Researcher: A tyrosine stands out from one helix of the binding site on our target, the bacterial copper-sensing transcriptional repressor CsoR.

The target sequence is MEQLREVKTLKNHLHYLKGQVEGVEKMIDRDEDSNDIYIQFKAIEGTLHKTIYVLLEDILRKELAQKIVKVVNACPGNCEDAEKIEFVKKEFPKMQIKKVASIISEMDTIEEKLKKLNKGK

The starting design, a three-helix minibinder of 73 residues, is SMPEQIDKALKRLRRLFERAKGEKDDFPGEVQEIAARQHDLAFDLWILAEQNESEELIQRAQKLTDEIWTFMQ

Predicted complex (target, then binder):
């Protein structure tokens, strides 16, 4: 049974997060280096933060859509309200978690670090 | 277009990840930090792929994200 695509997406991210936590627990059980464990915790923090962003964006869009439908249903059945709904739907762009340009810039930084490691090779 | 940009970013990130893996024996600490940065970017691309509703890009981003995490373990 599929209720909403957004719920399935959120649950997929939560399942991934559960796997991350289990992985860190195993690292602790193996007495892995504390610095490596810290890096894992920071990665989990980032994953959780982004998962919360997905949730909040979804909640906001849903609540705004519900308010608009409520206003529309209170209208006396005028066709012009359909145009208002269309306009409001255009005001719900999916908010990008990060601009692609920012991702490219971070990849440029990573590439420079890798070049420094491979110096003279 | 956004899907083309995501596709290109995923291919580049994959290439950079493979390069980072090659440096692990000589620079394990530096590679681990680079992988953490790459994991963060792969997760961003996973979300962007979802926002663009491209199942093909979603699967590629999710797979890359999982591969980087496994490498970090």
């Amino acid at each position: 049974m599929e209720q909403l695509r957004e719920v399935k997406t959120l649950k997929n991210h939560l399942h991934y997060l559960k796997g991350q936590v289990e992985g860190v627990e195993k690292m602790i059980d193996r007495d892995e280096d504390s610095n490596d464990i810290y890096i894992q915790f920071k990665a989990i923090e980032g994953t959780l933060h982004k998962t919360i962003y997905v949730l909040l964006e979804d909640i906001l869009r849903k609540e705004l859509a519900q308010k608009i439908v409520k206003v529309v249903n209170a209208c006396p059945g005028n066709c012009e309200d359909a145009e208002k709904i269309e306009f409001v739907k255009k005001e719900f762009p999916k908010m990008q978690i990060k601009k692609v340009a920012s991702i490219i810039s971070e990849m440029d930084t990573i590439e420079e670090k890798l070049k420094k490691l491979n110096k003279g090779k | 277009s956004m899907p083309e940009q995501i596709d290109k970013a995923l291919k580049r990130l994959r290439r950079l990840f493979e390069r980072a893996k090659g440096e692990k024996d000589d620079f394990p600490g530096e590679v681990q930090e680079i992988a953490a940065r790459q994991h963060d970017l792969a997760f961003d691309l996973w979300i962007l792929a979802e926002q663009n509703e491209s199942e093909e890009l979603i699967q590629r981003a999710q797979k890359l994200t999982d591969e980087i995490w496994t490498f970090m373990q």

Modeller: Every structure and binding effect here is inferred by computation rather than observed.

Researcher: In the first round, does L16V+E23F+E50R+E53W leave binding intact?

Modeller: No, it is predicted to impair binding. In helix 1, the smaller V16 loses target M107 and L114, though F23 gains hydrophobic contacts. In helix 2, R50 trades a hydrogen bond to target H13 for a salt bridge with D58. Loop residue W53 gives up salt bridges to target R5 and K94. Any of these losses could matter.

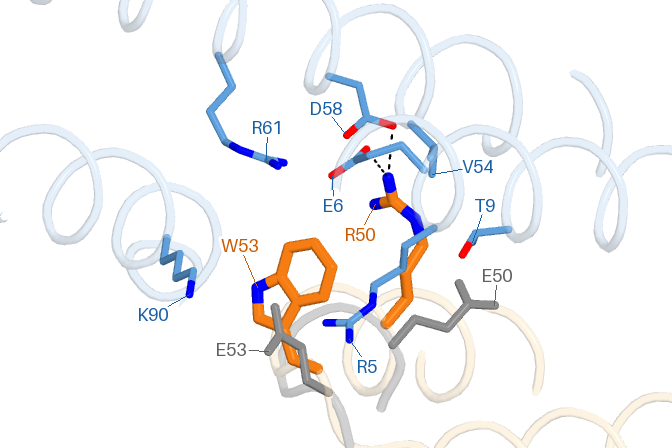
E50R and E53W near target R5, T9, V54 and D58, with old side chains gray, new ones orange and target residues blue. In every panel, a dashed line is a polar contact in that particular model; a bond that most other predictions lack is treated as absent in the text.

Researcher: Would M2S+L16F+F27R+D40S make the starting binder better?

Modeller: Probably not; it looks far worse. In helix 2, S40 can hydrogen-bond to target K50 but lacks the charge that paired aspartate with K50 and K98. S2 lets go of target V100, and F16 exchanges target M107 for I110. New hydrogen bonds from R27 apparently do not compensate.

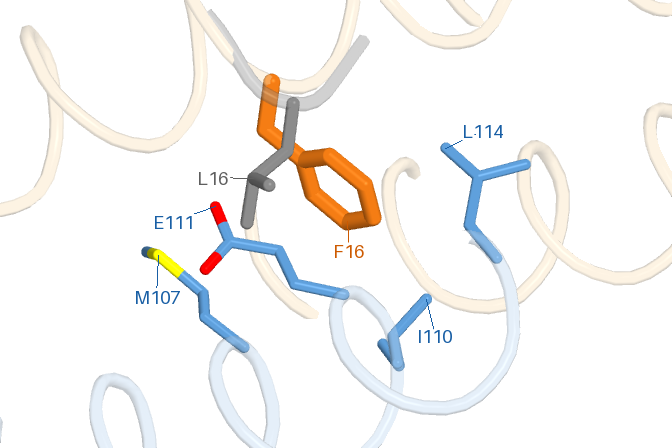
L16F beside target M107, I110, E111 and L114.

Researcher: Is the binder worse than the start after I47Y+E53R?

Modeller: No, it is predicted to bind about the same. Y47 in helix 2 leaves target K50 and I97, reaching T9 and H13 and hydrogen-bonding to E57. R53 loses its salt bridges and puts positive charge beside target R5. Gains and losses may cancel, and the start remains the best design so far.

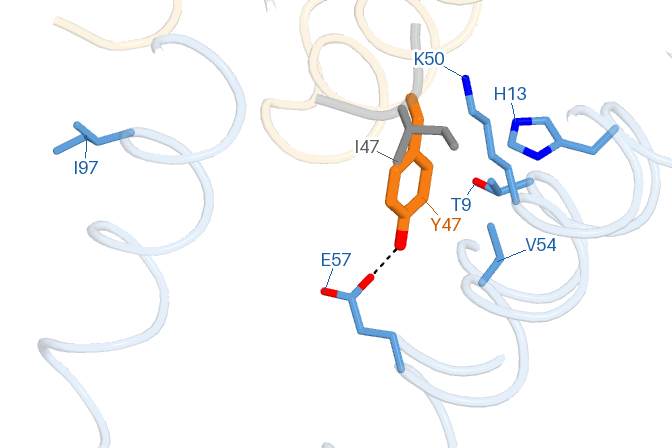
I47Y among target T9, H13, K50, V54, E57 and I97.

Researcher: Does A9K+E23L leave binding intact?

Modeller: Yes, and predicted binding improves. Both sit in helix 1. The long K9 side chain lies against target I104 and M107, where alanine only grazed M107. L23 gives up a salt bridge to target K121 and sits loosely near L114 and L117, a greasy patch that may suit leucine. Neither can take sole credit, and both carry forward.

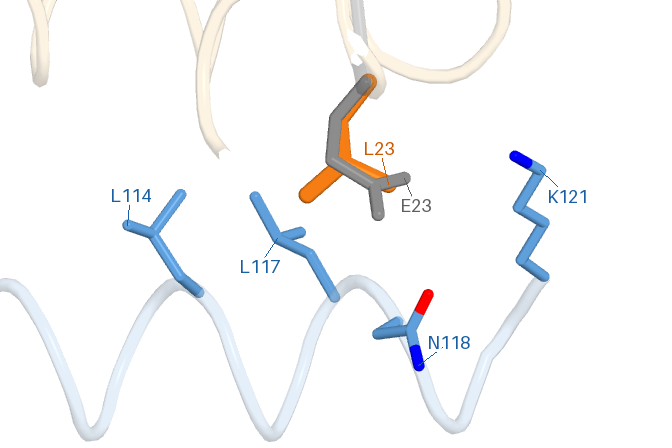
E23L near target L114, L117, N118 and K121.

Researcher: Would I34V+W46A improve on that?

Modeller: Probably not; it looks worse. Both are in helix 2. V34 still meets target L114 and adds K113, but A46 cannot reach target H13 and Y16, which the tryptophan covered. Losing that aromatic packing is the likelier cost.

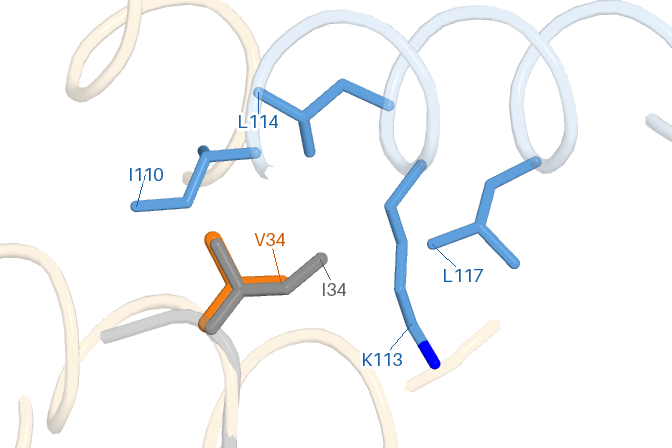
I34V beside target I110, K113, L114 and L117.

Researcher: Is the binder worse after Q32R+D44E than the best design so far?

Modeller: Yes, it is predicted to bind far worse. R32 gains a salt bridge to target D36, but E44, midway along helix 2, loses aspartate's bridges to target K50 and K99 and its contact with I103. The binder also shifts. Glutamate keeps the charge, so its extra length may be the difficulty.

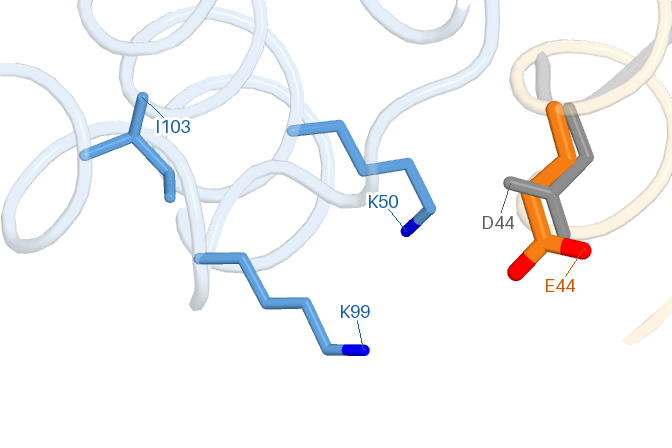
D44E near target K50, K99 and I103.

Researcher: Does binding hold up under R19V+E50M?

Modeller: No, modelled binding falls sharply. V19 touches target L114 but sacrifices the salt bridge with E111. M50 still rests on target T9 and H13, without glutamate's hydrogen bond to the histidine. Hydrophobic contact seems a poor substitute for one or both polar links.

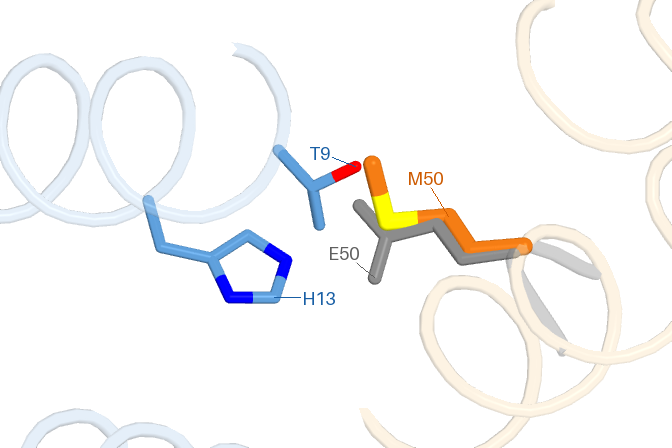
E50M beside target T9 and H13.

Researcher: Would R12T+Q38T make the binder better?

Modeller: Probably not; it looks worse. T38 keeps glutamine's contact with target I110, and T12 keeps target M107. But a short, neutral threonine cannot replace arginine's salt bridges to target D108 and E111, which plausibly explains the drop.

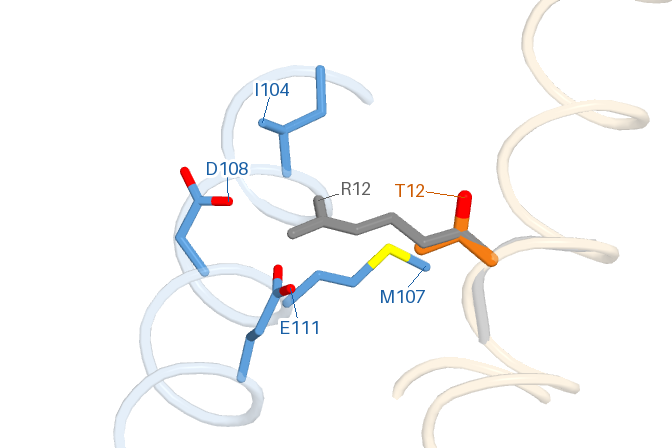
R12T near target I104, M107, D108 and E111.

Researcher: Is the binder worse after K9A+A36L+F43E+S54T?

Modeller: No, it is predicted to bind better. In helix 2, L36 settles against target I39, K42 and A43, where alanine hardly reached. E43 gives up phenylalanine's contacts with target H13 and Y16 but hydrogen-bonds to T47, beside positively charged K50. Either could help. Position 9 reverts to alanine, shedding most of its contact, and loop residue T54 has no steady partner. All four carry forward.

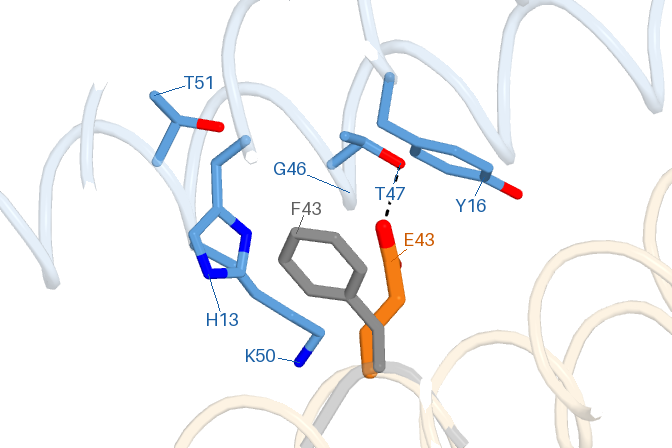
F43E among target H13, Y16, T47 and K50.

Researcher: Does L36E+D44M leave binding intact?

Modeller: No, it is expected to impair binding severely. E36 loses target K42 and brings charge against nonpolar I39 and A43. M44 lies along target K50, K98 and I103 but cannot form aspartate's salt bridges. Both seem chemically mismatched to their surroundings.

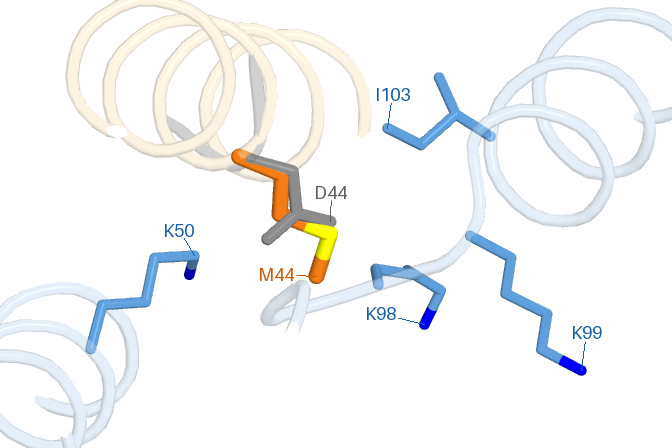
D44M among target K50, K98, K99 and I103.

Researcher: Would M2H+W69G make the binder better?

Modeller: Probably, yes. Yet H2, near the amino terminus, loses target Q96, I97 and V100, while G69 in helix 3 gives up tryptophan's packing against target Q20, Q40 and A43. Those losses do not explain a gain. Elsewhere, binder Q32 picks up a hydrogen bond to target D36, and binder D40 a salt bridge to target K98, so helix 2 may sit better. Both changes carry forward.

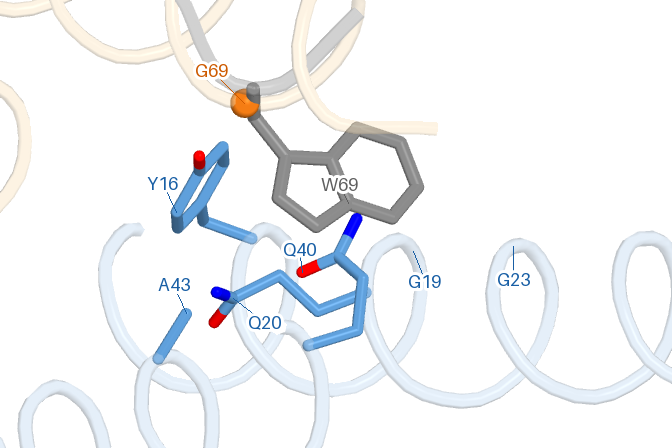
W69G near target Y16, Q20, Q40 and A43.

Researcher: Is the binder worse after F27Y+R37P+E43M+E53G than the best design so far?

Modeller: Yes, predicted binding is worse. P37 removes the salt bridge to target E106, and proline may strain helix 2. M43 touches target Y16 but loses the hydrogen bond to T47, and G53 releases target R5. Hydrogen bonds from loop residue Y27 to the target's backbone appear insufficient to offset this.

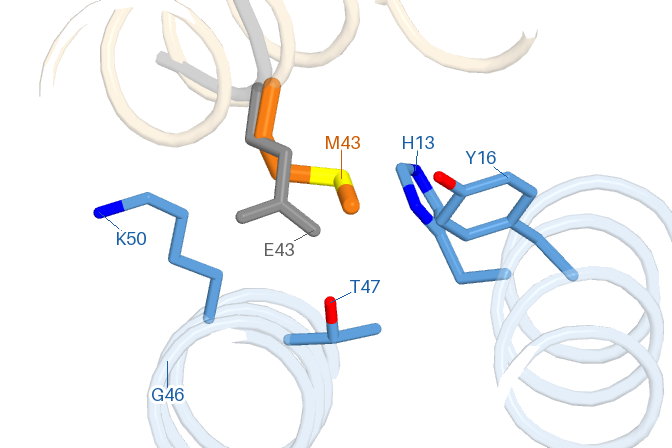
E43M among target H13, Y16, T47 and K50.

Researcher: Does E50D+I58L leave binding intact?

Modeller: No, the prediction is far worse, and the binder has no reliable placement, so its new contacts are unknown. Beforehand, binder E50 hydrogen-bonds to target H13, while I58 in helix 3 only brushes target R5. The shorter aspartate might fail to reach the histidine, but that is conjecture.

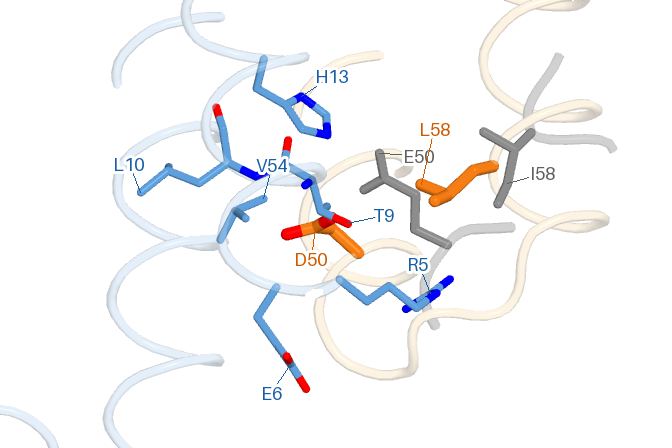
E50D and I58L laid onto the earlier design's pose, near target R5, T9 and H13.

Researcher: Would E30P+L45I+L48H+E50K make the binder better?

Modeller: Probably not; it looks far worse. The binder docks differently: positions 45 and 48 leave target I103 and I97 for L114, and position 30 leaves target L117 for L56, I59 and L60. The binder's new K50 finds no lasting partner. A helix proline, a reversed charge or a more polar position 48 could each disfavor the earlier arrangement.

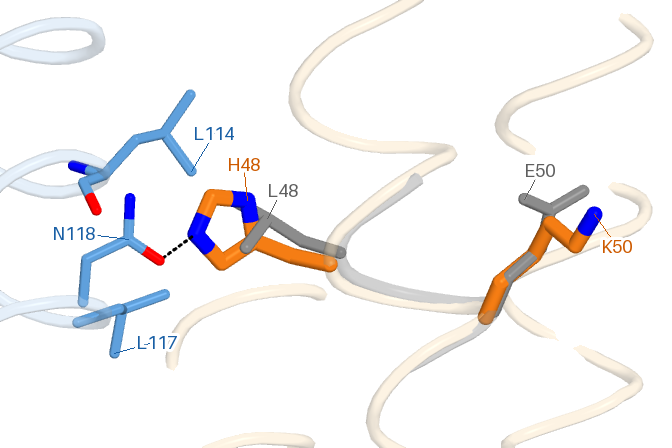
L48H and E50K with target L114, L117 and N118, the old binder laid onto the new pose.

Researcher: Is the binder worse after Q5Y+R12K+W46S+T65L?

Modeller: Yes, computed binding is much worse, and the binder slides on the target. K12 preserves the bridges to target D108 and E111, and Y5 gains hydrophobic contacts. Suspicion falls more on S46, which loses target N12, H13 and Y16, and on L65 in helix 3, which also loses target Y16.

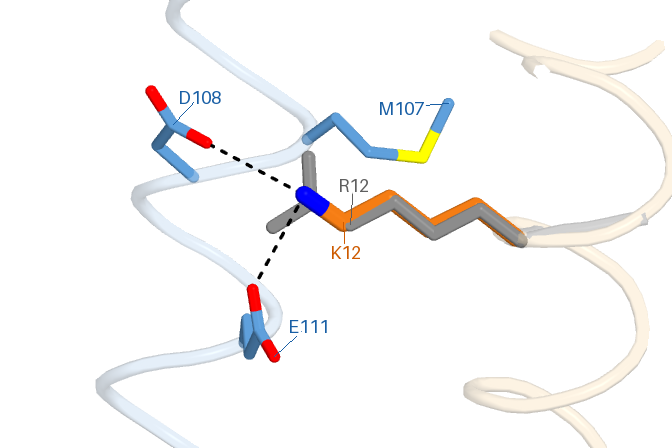
R12K near target M107, D108 and E111, the old binder laid onto the new pose.

Researcher: Does R37S+E43M leave binding intact?

Modeller: No, predicted binding drops steeply. S37 keeps target I110 but loses the bridge to E106, and M43 again forfeits the hydrogen bond to target T47. This round shows that the loss needs no proline, though it cannot separate the two positions.

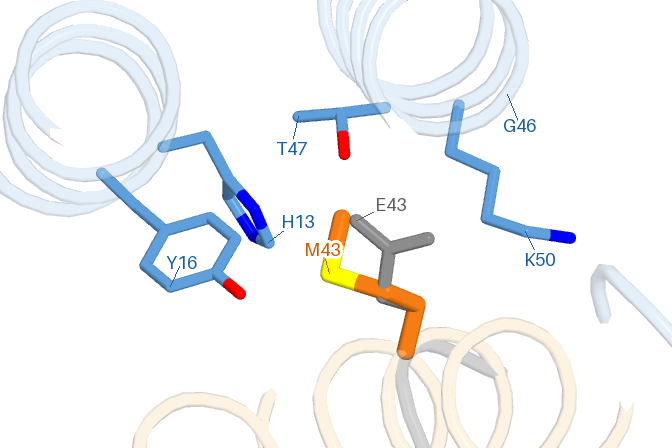
E43M beside target Y16, G46, T47 and K50.

Researcher: Would A9L+L13Y+L36F+Q73F make the binder better?

Modeller: Probably not; it looks far worse, with no trustworthy bound arrangement to explain why. Beforehand, binder A9 and L13 face target M107, binder L36 fits against target I39, K42 and A43, and terminal Q73 meets target G23, M27 and Q40. Every replacement is bulkier, so crowding is possible.

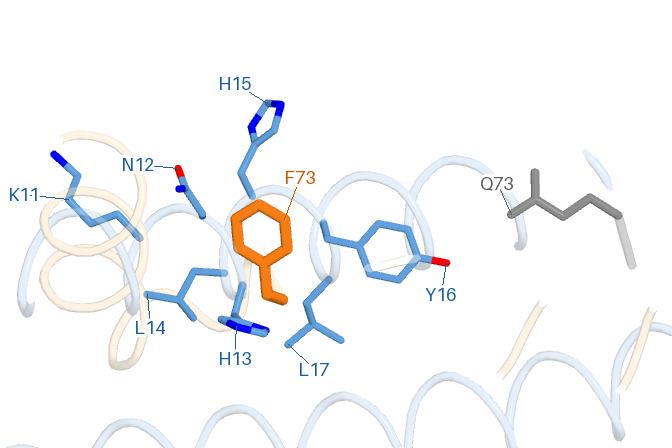
Q73F laid onto the earlier design's pose, with target N12, H13, H15 and Y16.

Researcher: Which design is best overall?

Modeller: The one carrying M2H+E23L+A36L+F43E+S54T+W69G. It is predicted to bind far better than the start, with a confidently modelled interface.

Its sequence is SHPEQIDKALKRLRRLFERAKGLKDDFPGEVQEIALRQHDLAEDLWILAEQNETEELIQRAQKLTDEIGTFMQ

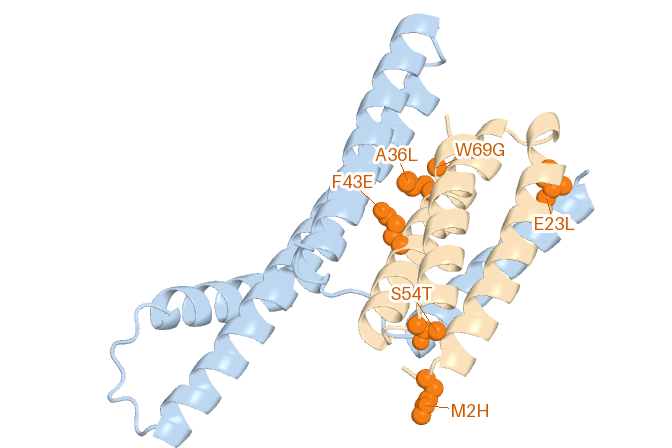
The final complex, with the target pale blue, the binder pale orange and side chains that differ from the start as orange spheres.

Researcher: What does this target want from a binder?

Modeller: Changes come in groups, so each position's role is inferred. The predictions favor a central helix with well-matched polar groups: aspartates at binder 40 and 44 facing target K50 and K98, arginine at 37 facing target E106, and glutamates at 43 and 50 hydrogen-bonding to target T47 and H13. They also favor tryptophan at 46 over target H13 and Y16, and leucine at 36 against target I39.

Alongside, binder leucines 13, 16, 41, 45 and 48 cover the target's hydrophobic stripe of I97, I103, M107 and L114, while binder R12 and R19 pair with the acidic patch of target D108 and E111.

The predictions disfavor removing those charges, altering side-chain length at 44 or 50, shrinking 46, or putting proline in helix 2. Extra bulk is no dependable gain, and the starting methionine at 2 and tryptophan at 69 appear dispensable.